Scientist: The target is a type II toxin-antitoxin system RatA family toxin from a Gammaproteobacteria bacterium: MEYFEKTINIDEPVENIYSVIANINHYPDFLPYCISTTIMSIDNDIITARINFDFYRMKISICTKNKNTKNESIQMKLIDGPFSKFNAVWLFSETTSSSTQIKYSMEFTVLNPLIALLIKKNINTFIEKFIEAFRRQIKSQRN

The starting nanobody, numbered sequentially along its chain, is: EVQLVESGGGVVQPGGSLRLSCVASRITDDFNLMAWYRQTPGNQRDWLATISDSGIKNYADSVKGRFTVSRDNAKNTVYLQMNSLRPEDTALYYCRDFSDGYWGQGTLVTVSS

Structure prediction before any mutation:
Amino acid sequence: MEYFEKTINIDEPVENIYSVIANINHYPDFLPYCISTTIMSIDNDIITARINFDFYRMKISICTKNKNTKNESIQMKLIDGPFSKFNAVWLFSETTSSSTQIKYSMEFTVLNPLIALLIKKNINTFIEKFIEAFRRQIKSQRN
Amino acid sequence: EVQLVESGGGVVQPGGSLRLSCVASRITDDFNLMAWYRQTPGNQRDWLATISDSGIKNYADSVKGRFTVSRDNAKNTVYLQMNSLRPEDTALYYCRDFSDGYWGQGTLVTVSS
């Protein structure tokens, strides 16, 4: 069982941040390594989506079931992917009317040893690239 | 409708420990996110800790290392173990269910010498 958490502070109102992070349809437009996404179903506040990544010619496909609580949280659970277990939680807290703290927590178990090695060696780099991509996208969506 | 009842508050000396309980009338088995907050007079509620149904835990920096959140789903109960208590931990402590947005009525913790 691997566990990862990160605290991120962004000088934006929570609505601007949440709308970008929750909108999986647009991930291929800006998120590094993301080649495609598919919304498979929406049932009230529960969304099932598939996200396809290409990490250094290693293709990884993840299907998750997500519960969105607007501007407060996103809870993610695995349906299908290279994991025997995967759960994640995004927490959003406005620190001021124009600043937000995000806490991201993830637990996972990877059965494929090549994928596990890739993640273990590179997770901090992947996270930093994802954070930077999110920051840029959030800034560009200030409308 | 979900009802939340906090208990376990009381008066304790600095450095002491208390365990708070939050009993819910119903806890869903999926996507249940429970949290602890506290409030002092004249201030907004401060977030302290969160626990998911899978057991993912998060803590505010002010309590990390001193407080531990846990849950017993068979009893529909969430706990907050508070160690190394300080006078600034004196507050009304609330439980929250993010899934339905409900709050409990609170349990008072007083840390004084």

Colleague: Every structure and binding effect discussed here is inferred by computation rather than measured.

Scientist: What does Phe31Thr do in the binder's CDR1?

Colleague: It is predicted to weaken binding greatly. Phe31 lies against target Lys65, Asn66, Lys67, Gln75 and Lys77, with a backbone hydrogen bond to Gln75, whereas the threonine variant cannot be placed reliably. Lysines have long hydrocarbon stems, which a phenyl ring probably covers better than a short, polar side chain can.

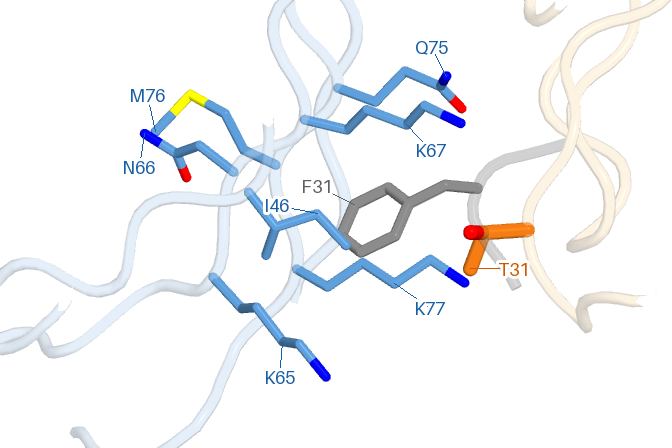
Phe31Thr is overlaid on the parent's pose, with the old side chain gray, the new one orange and target residues, including Lys65, Lys67, Gln75 and Lys77, blue. Dashes in these pictures mark polar contacts in a single prediction; the description keeps to bonds found in a majority of the models.

Scientist: And Ser99Ala, in CDR3?

Colleague: It scores level with the parent sequence, so serine stays. Either residue only grazes target Lys67, suggesting that the hydroxyl contributes little.

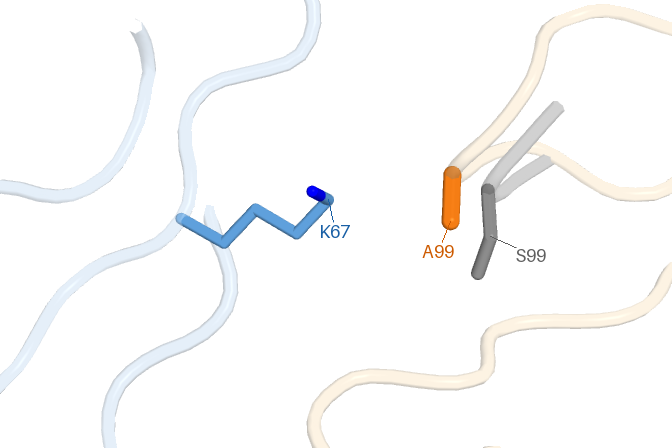
Ser99Ala is shown beside target Lys67.

Scientist: How does Ser52Leu fare in CDR2?

Colleague: It comes out far behind in the prediction. Serine just brushes target Val89, and with leucine no dependable binding arrangement emerges. There may be too little room for the larger side chain.

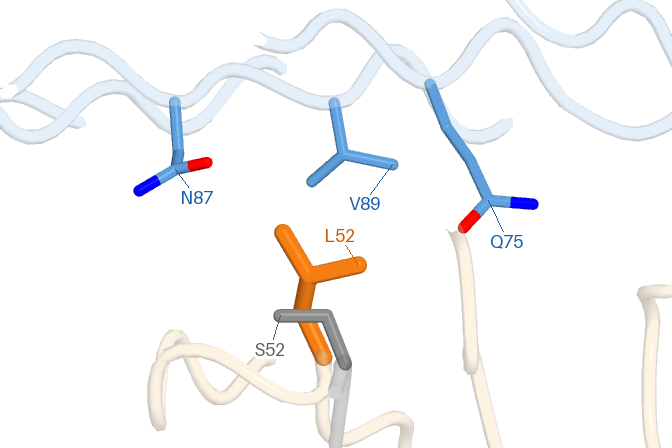
Ser52Leu is shown with target Gln75, Asn87 and Val89.

Scientist: What about Asn58His, also in CDR2?

Colleague: That is predicted to destabilize the complex severely. Asn58 rests on target Leu91 and hydrogen-bonds to Ser105, while histidine leaves the binder's placement uncertain. Its bulkier, rigid ring may fit poorly against these target strands.

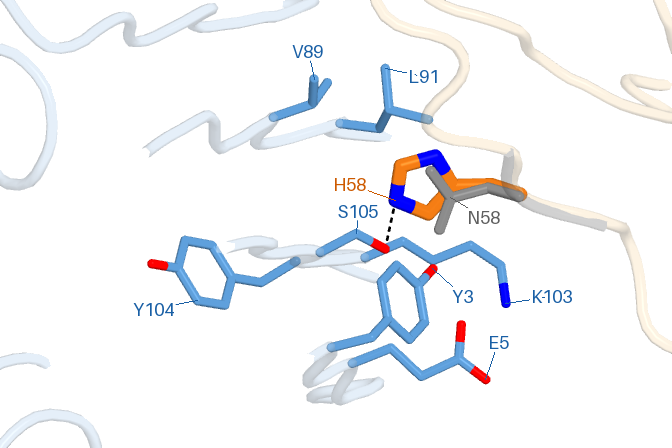
Asn58His appears with target Leu91, Lys103 and Ser105.

Scientist: What happens with Phe98Tyr in CDR3?

Colleague: It is predicted to strengthen binding, and it joins the parent sequence. Phenylalanine only skims target Thr69, Glu72 and Ser73, but tyrosine settles against Glu72 and Ser73. A hydroxyl-tipped ring plausibly suits this polar patch, although it makes no evident hydrogen bond. Elsewhere, binder Asp30 gains a salt bridge to target Lys65, and binder Lys57 loses its backbone hydrogen bond to target Tyr3.

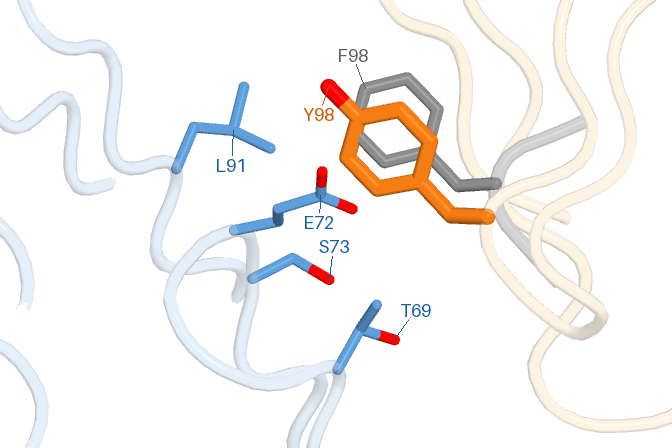
Phe98Tyr is shown with target Thr69, Glu72, Ser73 and Leu91.

Scientist: On that parent sequence, how does Tyr59Gln in CDR2 do?

Colleague: It scores below the parent. Tyr59 makes a backbone hydrogen bond to target Lys103, which glutamine hardly reaches. Binder Asp30 also trades its salt bridge with target Lys77 for a backbone hydrogen bond, and binder Phe31 loses its bond to target Gln75. The ring may act indirectly, by holding the binder's backbone in position.

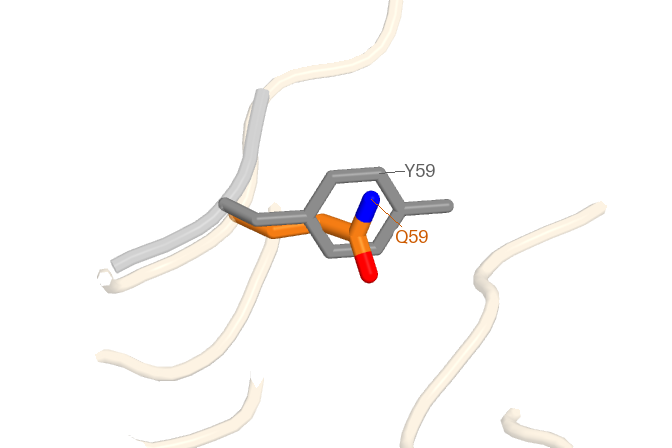
Tyr59Gln is shown with no target residue near enough to draw.

Scientist: What is the result of Phe31Trp?

Colleague: Tryptophan comes out behind in the prediction. It keeps all of phenylalanine's contacts, which in this parent include target Ile46. However, the binder's neighbouring Asp30 loses its salt bridges to target Lys65 and Lys77, gaining only a backbone hydrogen bond to Lys77. The larger ring may nudge the loop away from those charge pairings.

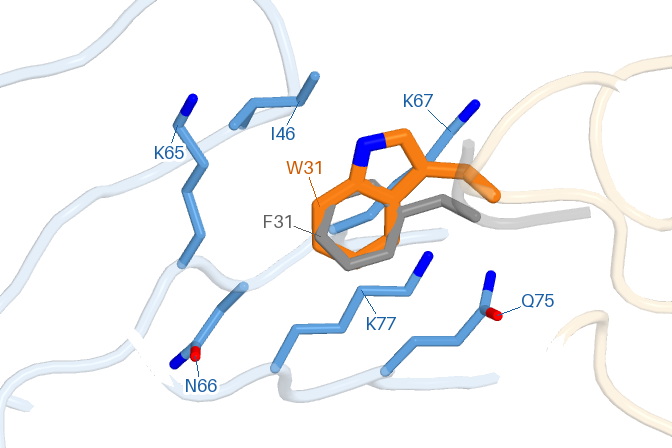
Phe31Trp appears among target Ile46, Lys65, Lys67, Gln75 and Lys77.

Scientist: And the substitution Tyr59Asp?

Colleague: It is predicted to weaken binding. As with glutamine, the backbone bond to target Lys103 fades to a light touch, and binder Asp30 exchanges its salt bridge to target Lys77 for a backbone bond. Binder Phe31 also loses its contact with target Ile46 and its bond to Gln75. Similar results from neutral and charged replacements point to the missing ring as the likely cause.

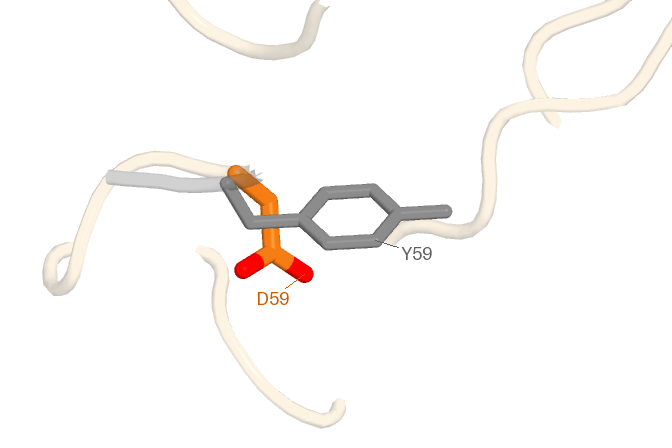
Tyr59Asp is shown with no target residue within drawing range.

Scientist: The next step is Ile56His, in CDR2. How does it compare?

Colleague: It scores far below the parent sequence. Isoleucine nestles against target Asn87, Ala88, Val89 and Glu107, and the histidine variant yields no trustworthy pose. The surface around target Val89 seems to favor a branched hydrocarbon over a polar ring.

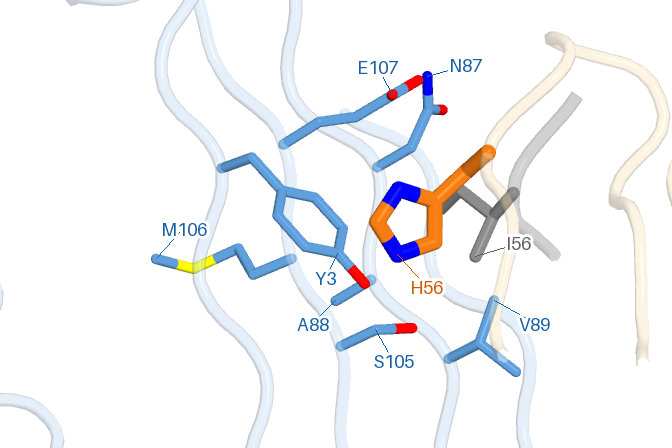
Ile56His is shown with target Asn87, Ala88, Val89 and Glu107.

Scientist: What does Tyr59Phe do?

Colleague: It comes out about even in the prediction, and tyrosine is retained. Phenylalanine preserves the backbone hydrogen bond to target Lys103. Taken with glutamine and aspartate, this suggests that the aromatic ring matters and its hydroxyl is dispensable.

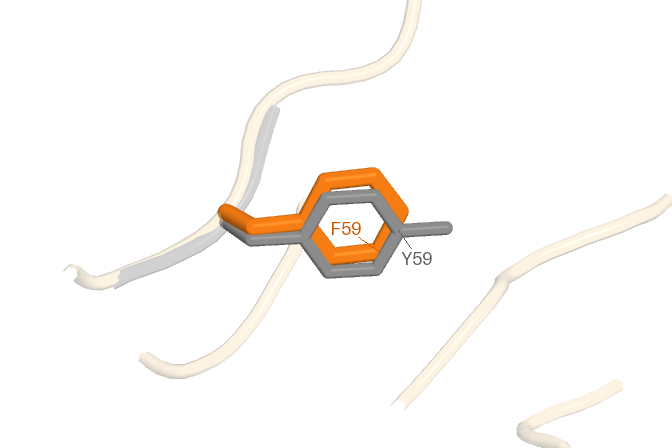
Tyr59Phe appears with no target residue close enough to include.

Scientist: How about Asp53Gly in CDR2?

Colleague: This substitution is predicted to destabilize the complex greatly. Asp53 forms a salt bridge with target Lys77, while glycine makes no lasting contact with the target. Losing the charge pair is the simplest explanation, though glycine may also loosen the loop.

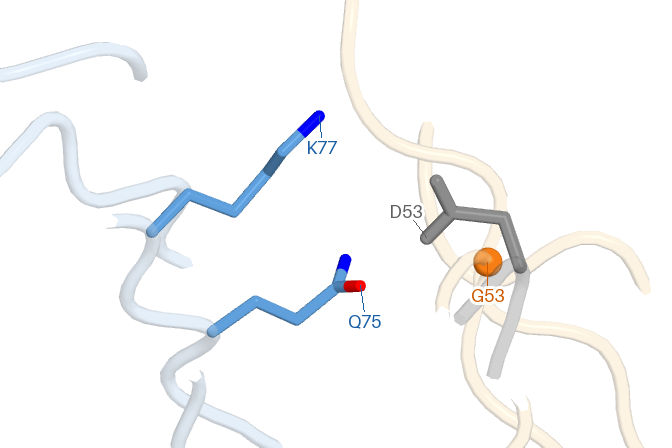
Asp53Gly is shown beside target Gln75 and Lys77.

Scientist: What comes of Phe31Glu?

Colleague: It falls far behind in the prediction. Phenylalanine's packing across target Ile46, Lys65, Asn66, Lys67, Gln75 and Lys77 gives way to a complex too uncertain to interpret. An acid might seem suited to those lysines, but this position apparently benefits more from covering their stems than from matching their charge.

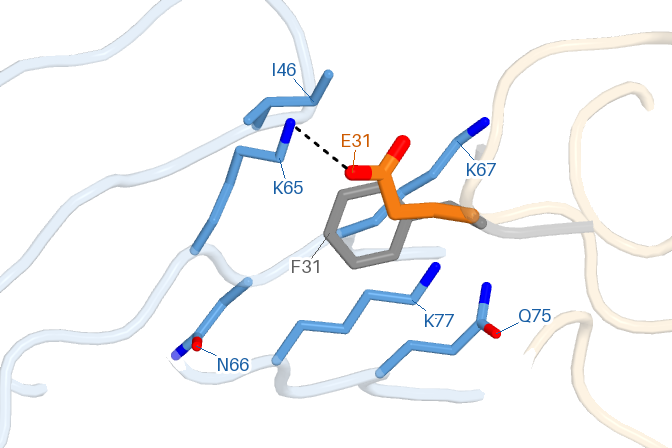
Phe31Glu appears with target Ile46, Lys65, Lys67, Gln75 and Lys77.

Scientist: And Asn58Val?

Colleague: Valine is predicted to stabilize the complex greatly, so it is carried forward with Tyr98. It gives up asparagine's hydrogen bond to target Ser105, keeps the contact with Leu91 and adds packing against Lys103. A compact, nonpolar side chain probably fits the leucine and the lysine stem better, and costs less to remove from water.

Other contacts shift too. Binder Asn32 gains a backbone hydrogen bond to target Gln75, binder Asp53 also bonds to that glutamine, and binder Tyr98 reaches target Leu91. Meanwhile, binder Asp30 loses its salt bridge to target Lys65, and binder Phe31 loses its contact with target Ile46 and its bond to Gln75. Part of the benefit may come from this wider settling.

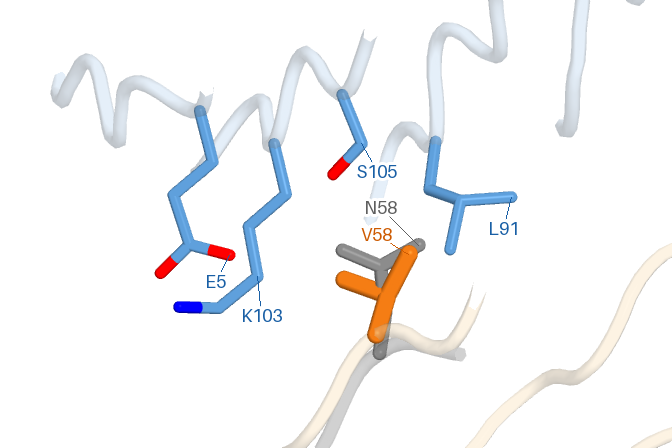
Asn58Val is shown with target Glu5, Leu91, Lys103 and Ser105.

Scientist: With that parent sequence, what does Phe31Gly do?

Colleague: It is predicted to weaken binding. Glycine makes a backbone hydrogen bond to target Gln75 but replaces none of the ring's packing. Binder Asp30 loses its salt bridge to target Lys77, and binder Asn32 and Asp53 lose their bonds to target Gln75. The drop is smaller than with threonine or glutamate, but the parent differs, so the comparison is indirect.

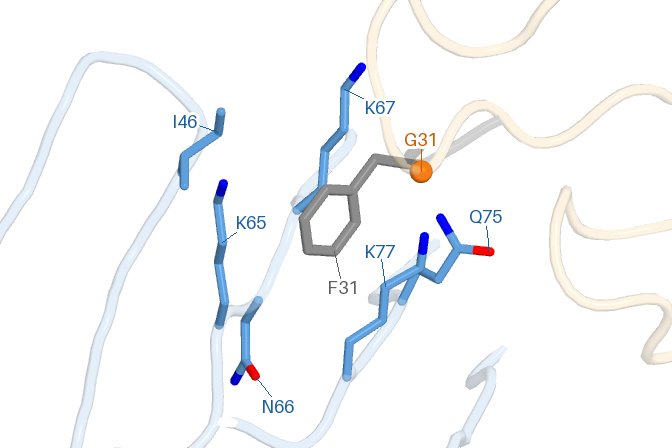
Phe31Gly appears among target Lys65, Asn66, Lys67, Gln75 and Lys77.

Scientist: How does Asp53Ser fare?

Colleague: Serine scores below the parent sequence. A hydrogen bond to target Lys77 replaces aspartate's salt bridge there and its bond to Gln75. Binder Asp30 also swaps its bridge to target Lys77 for a backbone bond, binder Asn32 loses its bond to target Gln75, and binder Leu33 leaves target Val89. A new salt bridge from binder Asp29 to target Lys67, and renewed contact between binder Phe31 and target Ile46, apparently do not compensate. As with glycine, the negative charge seems to be missed.

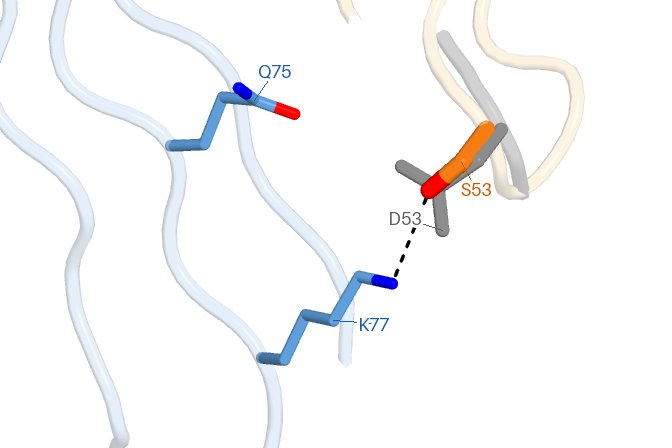
Asp53Ser is shown with target Gln75 and Lys77.

Scientist: What happens with Ile56Glu?

Colleague: It is predicted to weaken binding sharply. Isoleucine's packing on target Asn87, Ala88 and Val89 disappears, and the new carboxylate lies against target Glu107, where the like charges probably repel. Binder Ser54 also loses its contact with target Asn87 and its hydrogen bond to Glu107. Together with histidine, this argues for a nonpolar residue here.

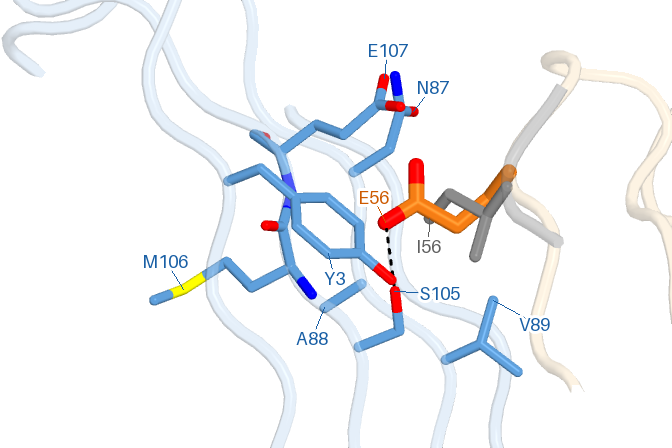
Ile56Glu appears with target Asn87, Ala88, Val89 and Glu107.

Scientist: And Phe31Leu?

Colleague: Predicted binding is essentially unchanged, so phenylalanine stays. Leucine keeps the packing on target Lys65, Lys67 and Gln75, exchanges Asn66 and Lys77 for Ile46, and adds a backbone hydrogen bond to Lys67. Binder Asp30 regains its bridge to target Lys65, while binder Tyr59 loses its bond to target Lys103. Moderate hydrophobic bulk appears sufficient, even without an aromatic ring.

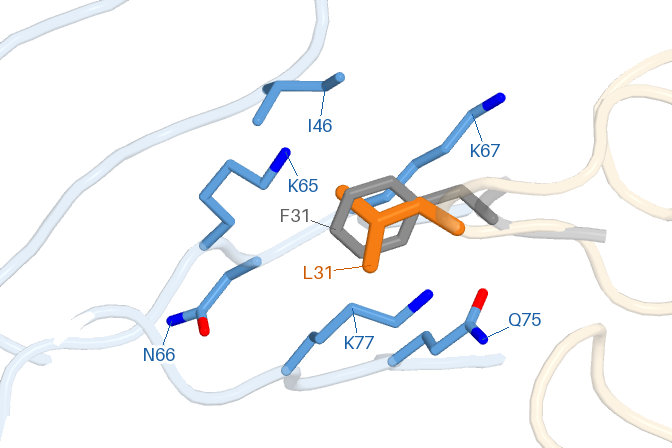
Phe31Leu is shown with target Ile46, Lys65, Lys67, Gln75 and Lys77.

Scientist: Which design is best overall?

Colleague: Phe98Tyr+Asn58Val, which scores far above the starting nanobody and has a confidently predicted interface. Its sequence is: EVQLVESGGGVVQPGGSLRLSCVASRITDDFNLMAWYRQTPGNQRDWLATISDSGIKVYADSVKGRFTVSRDNAKNTVYLQMNSLRPEDTALYYCRDYSDGYWGQGTLVTVSS

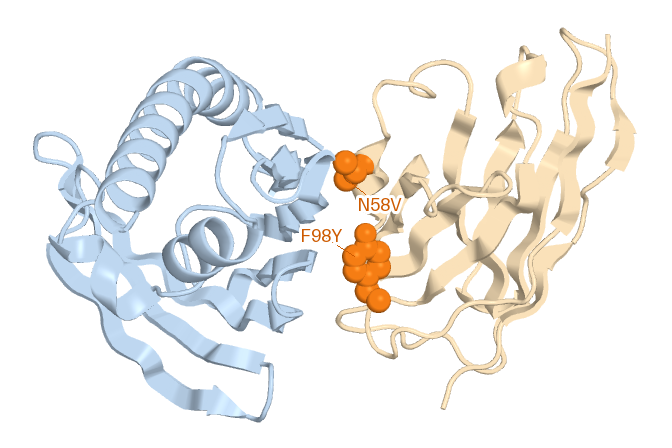
The whole complex shows the target in pale blue and the binder in pale orange, with the Phe98Tyr+Asn58Val side chains as orange spheres.

Scientist: So what does this target want from a binder?

Colleague: The predictions favor well-sized nonpolar side chains on the target's strands. In the binder, that means phenylalanine or leucine at 31 against the target's lysine cluster, isoleucine at 56 over target Val89, and valine at 58 against target Leu91 and Lys103. Tyrosine is favored at 98, beside target Glu72, Ser73 and Leu91, as is an aromatic ring at 59, which seems to support the backbone.

Complementary charges accompany that packing, notably binder Asp53 with target Lys77. Binder Asp30, Asp61, Lys64 and Arg96 also pair with target Lys77, Lys103, Glu5 and Glu72, respectively, though no substitution tests them directly.

The predictions disfavor tiny, polar or oversized residues at binder position 31, leucine at 52, loss of the acid at 53, histidine at 56 or 58, and loss of the ring at 59. They also argue against a negative charge at 56, where it would face target Glu107.